Scientist: The target is a KfrA N-terminal DNA-binding domain-containing protein from Lysobacter.

Target sequence: MATDHDALWTIRQALAAEGRLPGGRALSPRAASGAAGSERSASERIPLDQSQLDEIAWRMLRAGVQPTVEGIRAIYGSGSPNRLHPMLRRFYAGLATRLQLAPLADEVPAPLRQLWLQALDLASDAVRERHDAQAEALRKRVAELEQREALLERKLKRLRRARADGASE

Starting minibinder: MSERERRELELIYEAGDAFSRARDALRRGDLEAAERAAREFERLLEQTQEVAPELKLQIAILKTILMIMQNAIEARR

In silico complex, binder last:
Amino acid sequence: MATDHDALWTIRQALAAEGRLPGGRALSPRAASGAAGSERSASERIPLDQSQLDEIAWRMLRAGVQPTVEGIRAIYGSGSPNRLHPMLRRFYAGLATRLQLAPLADEVPAPLRQLWLQALDLASDAVRERHDAQAEALRKRVAELEQREALLERKLKRLRRARADGASE
Amino acid sequence: MSERERRELELIYEAGDAFSRARDALRRGDLEAAERAAREFERLLEQTQEVAPELKLQIAILKTILMIMQNAIEARR
């Protein structure tokens, strides 16, 4: 409990030192605990983007802290929960890929390695299912737009004919 | 092998069994069984972290993968 709060503060200080937070300054531990909204700079109006959220969430995981919207806001200093929840879900959807690129340490117990491989298979299945659903949704949207385009083209032809016919009267 | 190491391995084996049950239940569409096994998996991960604090990173990642599974269960309700 207390070590999680210290971990978030440490991550915030590291990101500030690397110039990856708005304002570019380190905040006091008090500001990290939730008072961040009272001291704003012009750079705090820059919205957190997906790659910044991914970096913060990954650093939280590396510190042994589960990424949450609350923790991300504590580190970054802003962001509405409604905006951050979909972004965090996208981070989770990409986690299988990140884990395949960052293999498990050799010193873990053998049964943990087996569990890890099963978890990666599940996460990979979830990514494939989401990708397939997205592809299907895009195909449907393209078909709808093509249908709308065809209808608009017919309407334009009718209007052009009506204009030409009216001009000859 | 120390008593702590033995308990750590037992908890990890039990967690693996719970994860397998949750995954298999989810694949067959038995959402109630999947949810029960997922809660057991979470409980076992928490106990494992208490016994083996050095696995904090691995357990945090496994808990995050559990959230993916739990979201899939809720999406199919």

All structures and effects on binding are computed estimates, untested by experiment.

What happens with the binder mutations I61->A and A72->M? In helix 3, I61 packs against the target's L61, L99 and W116, while A72 has no steady partner.

Colleague: Predicted binding is essentially unchanged, so the starting design remains the running best. Of those target residues, A61 keeps only W116, while M72 reaches the target's L122 and A126 and binder I65 gains W116. The new packing may offset the loss.

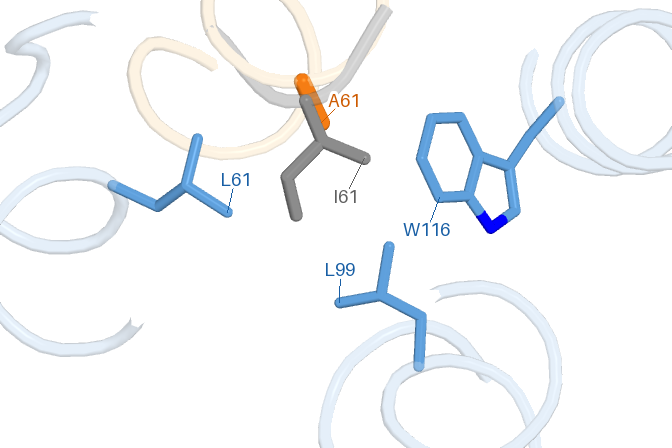
I61->A beside target L61, L99 and W116, with the old side chain gray, the new one orange and target residues blue. Only one of the repeated predictions is pictured each time, with dashes for its possible hydrogen bonds; the text follows the consensus of the predictions, so the two can differ.

Scientist: And L9->E with L62->G? Binder L9, in helix 1, touches target P109 and P111; L62, in helix 3, touches target L115 and W116.

Colleague: Predicted binding is reduced, and the pair is dropped. No reliable pose emerges, but both mutations remove hydrophobic packing, and glycine may also loosen the helix.

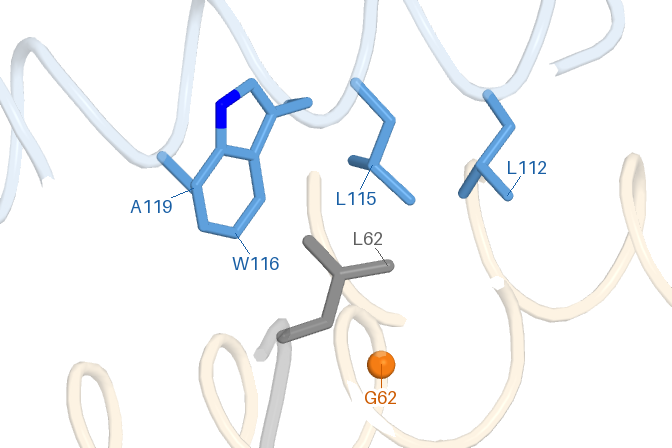
L62->G near target L112, L115 and W116.

Scientist: What about F19->I and K56->M? F19 in binder helix 1 lies across target L115, Q118, A119 and L122, and K56 in helix 3 meets target G64.

Colleague: They are predicted to weaken binding and are not kept. The binder's placement becomes uncertain. Isoleucine may cover less than the ring does, though losing lysine's charge could also matter.

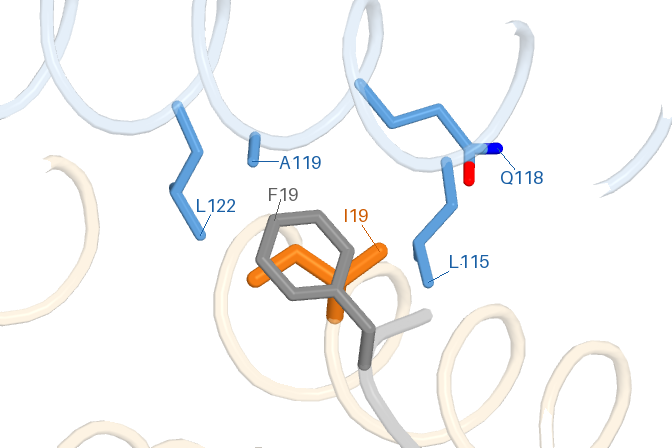
F19->I with target L115, Q118, A119 and L122.

Scientist: How do E8->V and Q58->L fare? Binder E8 only grazes target P109, while Q58 in helix 3 contacts target V108, L112 and W116.

Colleague: The modelled interface deteriorates, so neither stays. Leucine looks suited to those nonpolar neighbors, but without a dependable pose the result is unexplained.

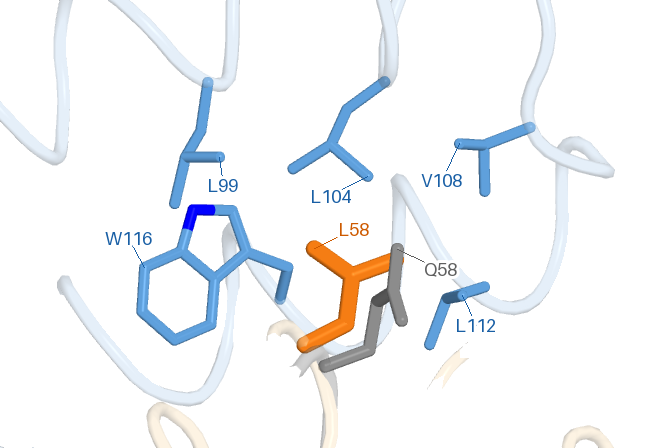
Q58->L among target V108, L112 and W116.

Scientist: Take S20->H with M69->W. Binder S20 hydrogen-bonds to target Q118, and M69 rests on target L122.

Colleague: Predicted binding is reduced, and both are discarded. The binding geometry is unresolved; either larger side chain could crowd the target's helix.

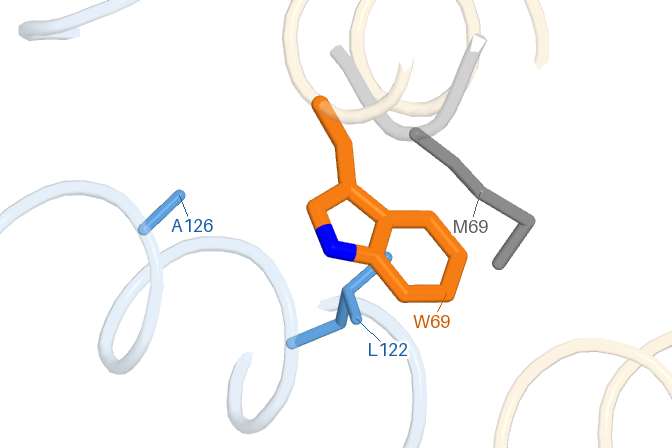
M69->W, overlaid on the earlier design's pose, near target L122 and A126.

Scientist: And Y13->I with L62->F? Y13 in binder helix 1 touches target P111, and L62 sits against target L115 and W116.

Colleague: This variant is predicted to weaken binding and is set aside. It has no trustworthy pose. A rigid ring may fit poorly in leucine's space, but the two effects cannot be separated here.

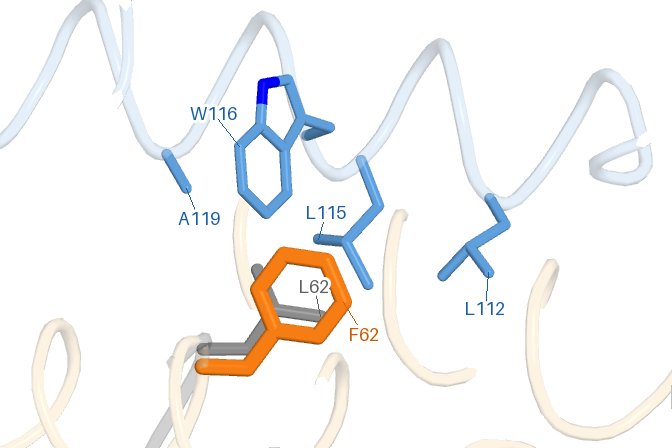
L62->F near target L115, W116 and A119.

Scientist: What of K56->V and L57->R? At the start of binder helix 3, these residues contact target G64 and R62, respectively.

Colleague: The modelled interface deteriorates, leaving the running best as it is. The pose is uncertain, though the new arginine could be repelled by target R62.

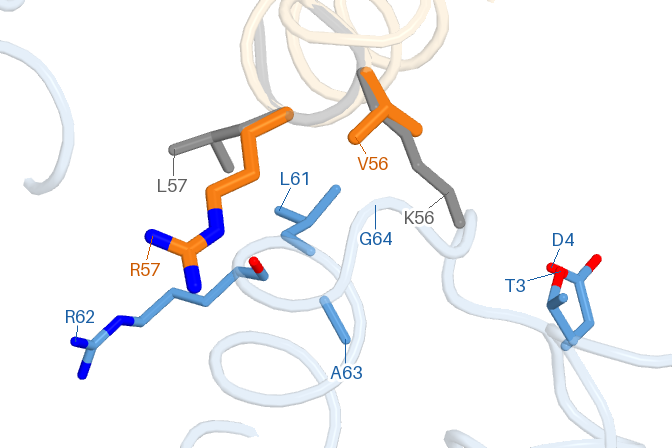
K56->V and L57->R, overlaid on the earlier design's pose, near target D4, R62 and G64.

Scientist: Consider F41->I with T64->N. F41 in binder helix 2 reaches target L115, and T64 in helix 3 touches target Y92 and L95.

Colleague: Predicted binding is reduced, so these are dropped. No clear arrangement is found. Isoleucine has less reach and asparagine lacks threonine's methyl group, so either might thin the packing.

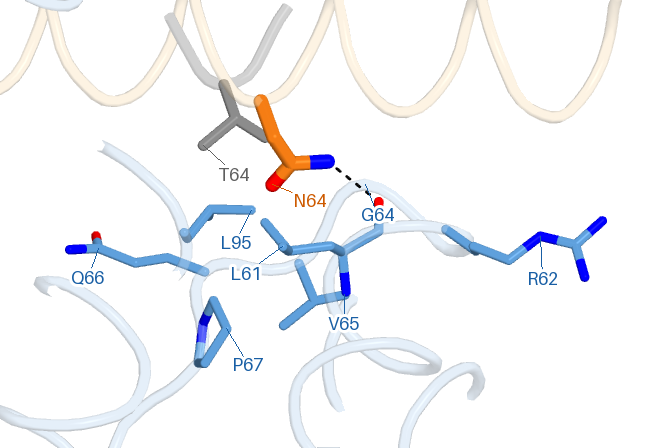
T64->N near target Q66, P67 and L95.

Scientist: What does Q58->Y do alone, where the binder's glutamine meets target V108, L112 and W116?

Colleague: Predicted binding is greatly improved, and this becomes the running best. Y58 keeps those partners and adds target L104. Elsewhere, binder R23 gains target L122, while R27 loses its salt bridge to target D125. The broad ring probably fills this hydrophobic pocket better; the earlier leucine variant hints that hydrophobicity alone is insufficient, though it carries a second mutation.

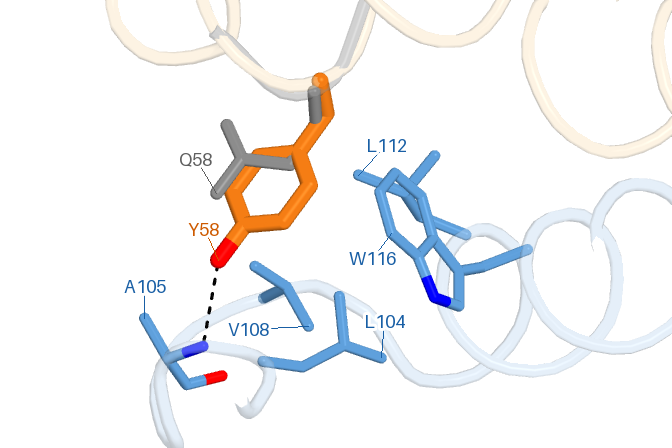
Q58->Y among target L104, V108, L112 and W116.

Scientist: With Y58 in place, what about I61->A by itself? Binder I61 now packs against target L99 and W116.

Colleague: It is predicted to weaken binding sharply and is not kept. The binder has no settled position, plausibly because alanine leaves a cavity. M72 may have compensated earlier, although that variant also lacks Y58.

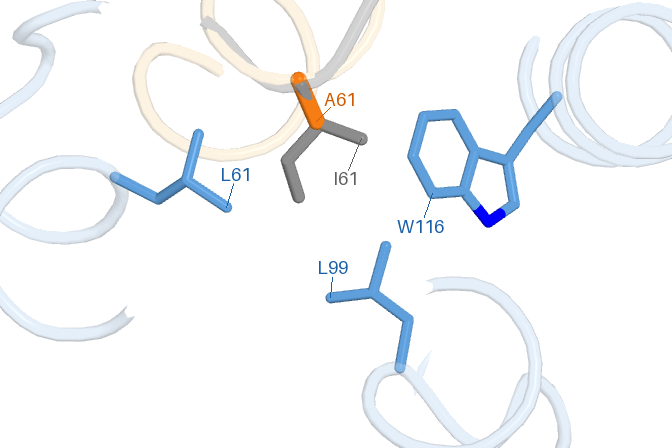
I61->A near target L61, L99 and W116.

Scientist: And F19->Q with L62->N? Binder F19 still spans target L115, Q118, A119 and L122, and L62 touches target L115.

Colleague: The modelled interface deteriorates badly, and both are rejected. There is no credible pose to inspect, but polar amides probably suit this largely nonpolar helix face poorly.

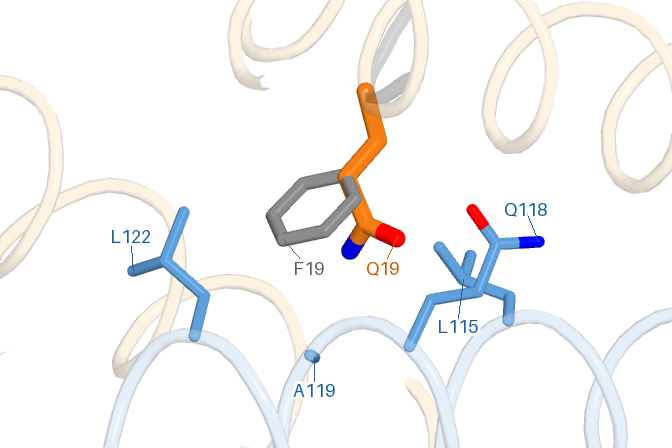
F19->Q, overlaid on the earlier design's pose, with target L115, Q118, A119 and L122.

Scientist: How about L57->M, where the binder's leucine leans on target R62?

Colleague: Predicted binding is about unchanged, so leucine stays. M57 keeps that contact, and binder K56 picks up target A63. Either flexible nonpolar side chain seems able to lie along the arginine.

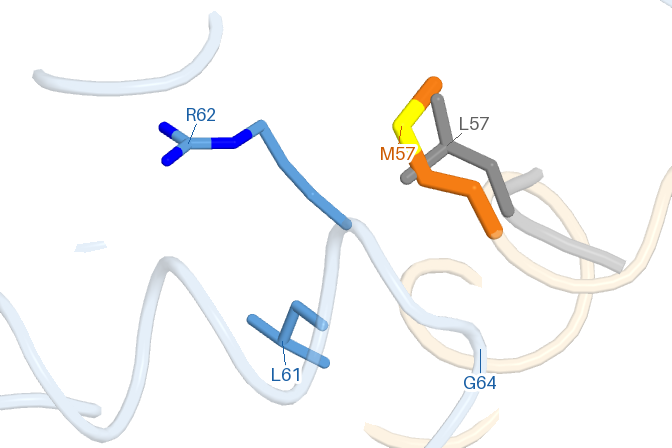
L57->M beside target L61, R62 and G64.

Scientist: Suppose F19->Y accompanies L57->Y. Binder F19 covers the target's L115, Q118, A119 and L122, and L57 meets its R62.

Colleague: Predicted binding is reduced, and neither carries forward. Both tyrosines retain the old contacts. Y19 adds a hydrogen bond to the target's Q118 backbone and Y57 adds target L61, while binder R23 loses target L122. These contacts do not clearly explain the decline, though burying a hydroxyl can be costly.

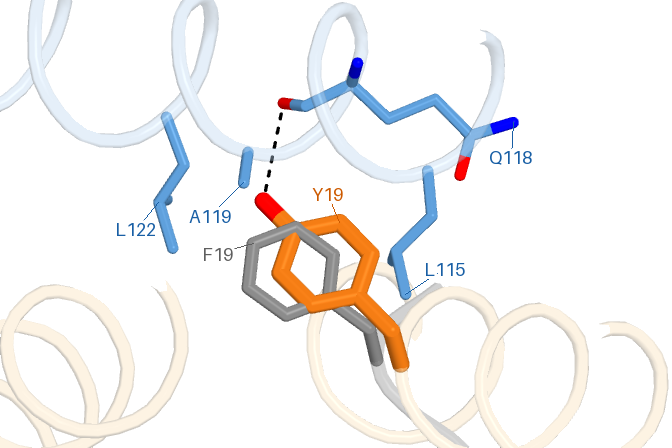
F19->Y against target L115, Q118, A119 and L122.

Scientist: What about K56->H and L57->S? Binder K56 now forms a salt bridge with target D4 and touches G64; L57 contacts target R62.

Colleague: The pair is predicted to weaken binding and is dropped. H56 touches target A63 and G64 but loses the salt bridge, while S57 still meets R62. Binder R27 regains target D125, which apparently cannot make up for the lost charge pair or the smaller side chain at 57.

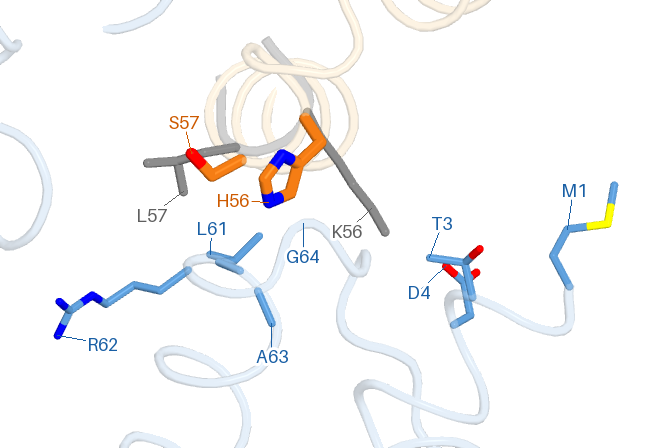
K56->H and L57->S near target D4, R62, A63 and G64.

Scientist: And Y13->I with M67->R? Binder Y13 contacts target P111, and M67 in helix 3 contacts target Y92.

Colleague: The modelled interface improves, making this the running best. Both new residues keep the same partners, and binder I12 loses target P109, so the contacts do not explain the gain. Arginine can interact favorably with an aromatic ring, but neither mutation can be credited alone. Tolerance of I13 here does point toward L62->F as the earlier liability.

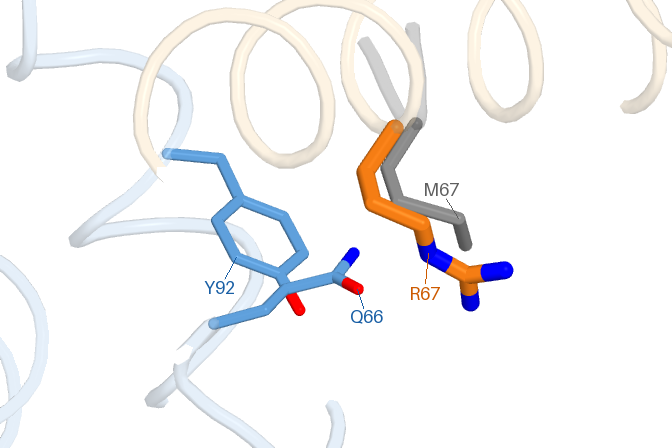
M67->R beside target Q66 and Y92.

Scientist: What happens with K56->E and L57->E? Binder K56 bonds to the target's A2 backbone, pairs with D4 and touches G64, while L57 lies on target R62.

Colleague: Predicted binding is greatly reduced, so both are discarded. The pose is undetermined. E56 probably repels target D4, and any attraction between E57 and target R62 appears insufficient.

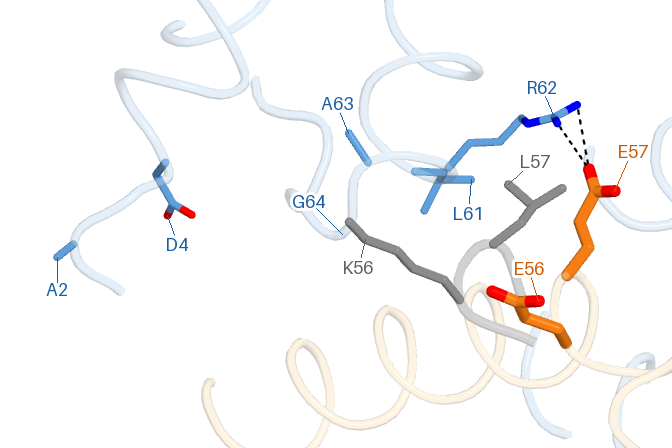
K56->E and L57->E near target A2, D4 and R62.

Scientist: How about K56->R with I65->F? Binder K56 has those same partners, and I65 in helix 3 touches target A119.

Colleague: They are predicted to weaken binding severely and are not retained. R56 loses target A2 and D4, keeps G64 and bonds to the A63 backbone. F65 adds target L99, L120 and A123. Despite some gains elsewhere, binder R23 loses its links to target Q118 and D121. The ring may wedge the helices out of position, or the lost lysine contacts may be responsible.

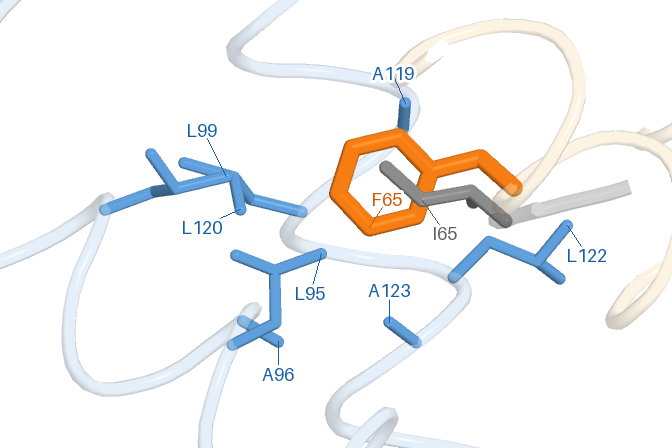
I65->F among target L99, A119, L120 and A123.

Scientist: And R23->K with R67->V? R23 in binder helix 1 bonds to the target's Q118 backbone, packs against D121 and L122, and forms salt bridges with D121 and D125. R67 touches target Y92.

Colleague: Predicted binding is essentially unchanged, so both arginines stay. K23 keeps the backbone bond, the D121 salt bridge and the L122 contact, while binder R27 takes over D125, perhaps compensating. V67 still touches target Y92, suggesting that charge is not essential there.

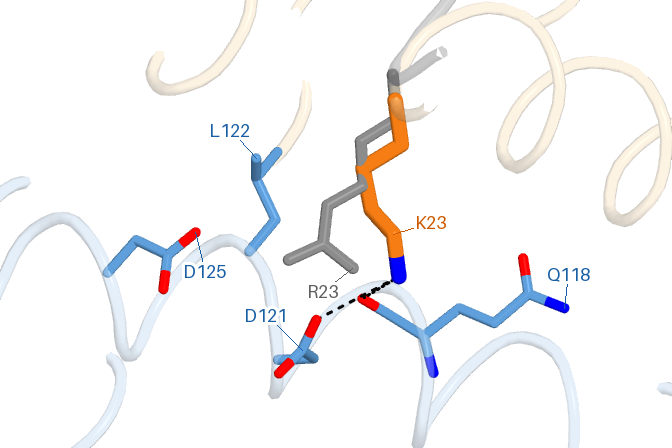
R23->K with target Q118, D121, L122 and D125.

Scientist: Which design is best overall?

Colleague: The one carrying Q58->Y, Y13->I and M67->R. Its predicted binding is greatly improved over the start, and its interface is modelled with confidence.

Final sequence: MSERERRELELIIEAGDAFSRARDALRRGDLEAAERAAREFERLLEQTQEVAPELKLYIAILKTILRIMQNAIEARR

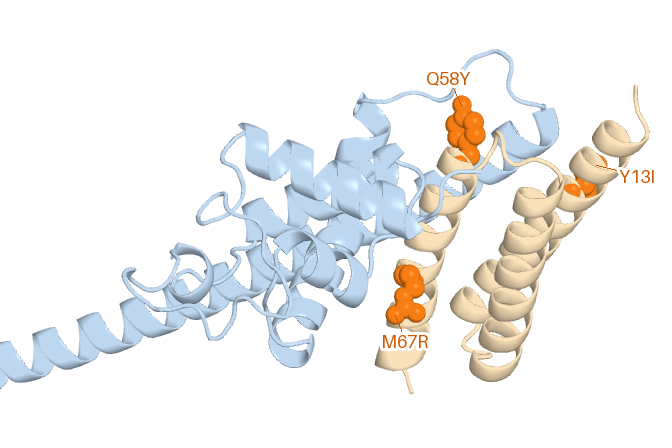
The final complex, with the target pale blue, the binder pale orange and side chains differing from the start as orange spheres.

Scientist: What does this target want from a binder?

Colleague: The predictions favor a closely fitted hydrophobic core. The clearest evidence supports tyrosine at binder position 58, against target L104, V108, L112 and W116, and isoleucine rather than alanine at 61, against target L99 and W116. Paired mutations suggest keeping binder F19, L62 and I65 along the target helix from L115 to L122.

Around that core, they favor lysine at binder 56 near target D4, a positive side chain at 23 near target D121, and leucine or methionine at 57. Isoleucine at 13 suits target P111, while position 67 seems to accept varied side chains against target Y92. They disfavor shrinking the core residues or making them polar, placing acid near target D4, and adding rings at binder 62 or 65, although most of these warnings rest on paired mutations.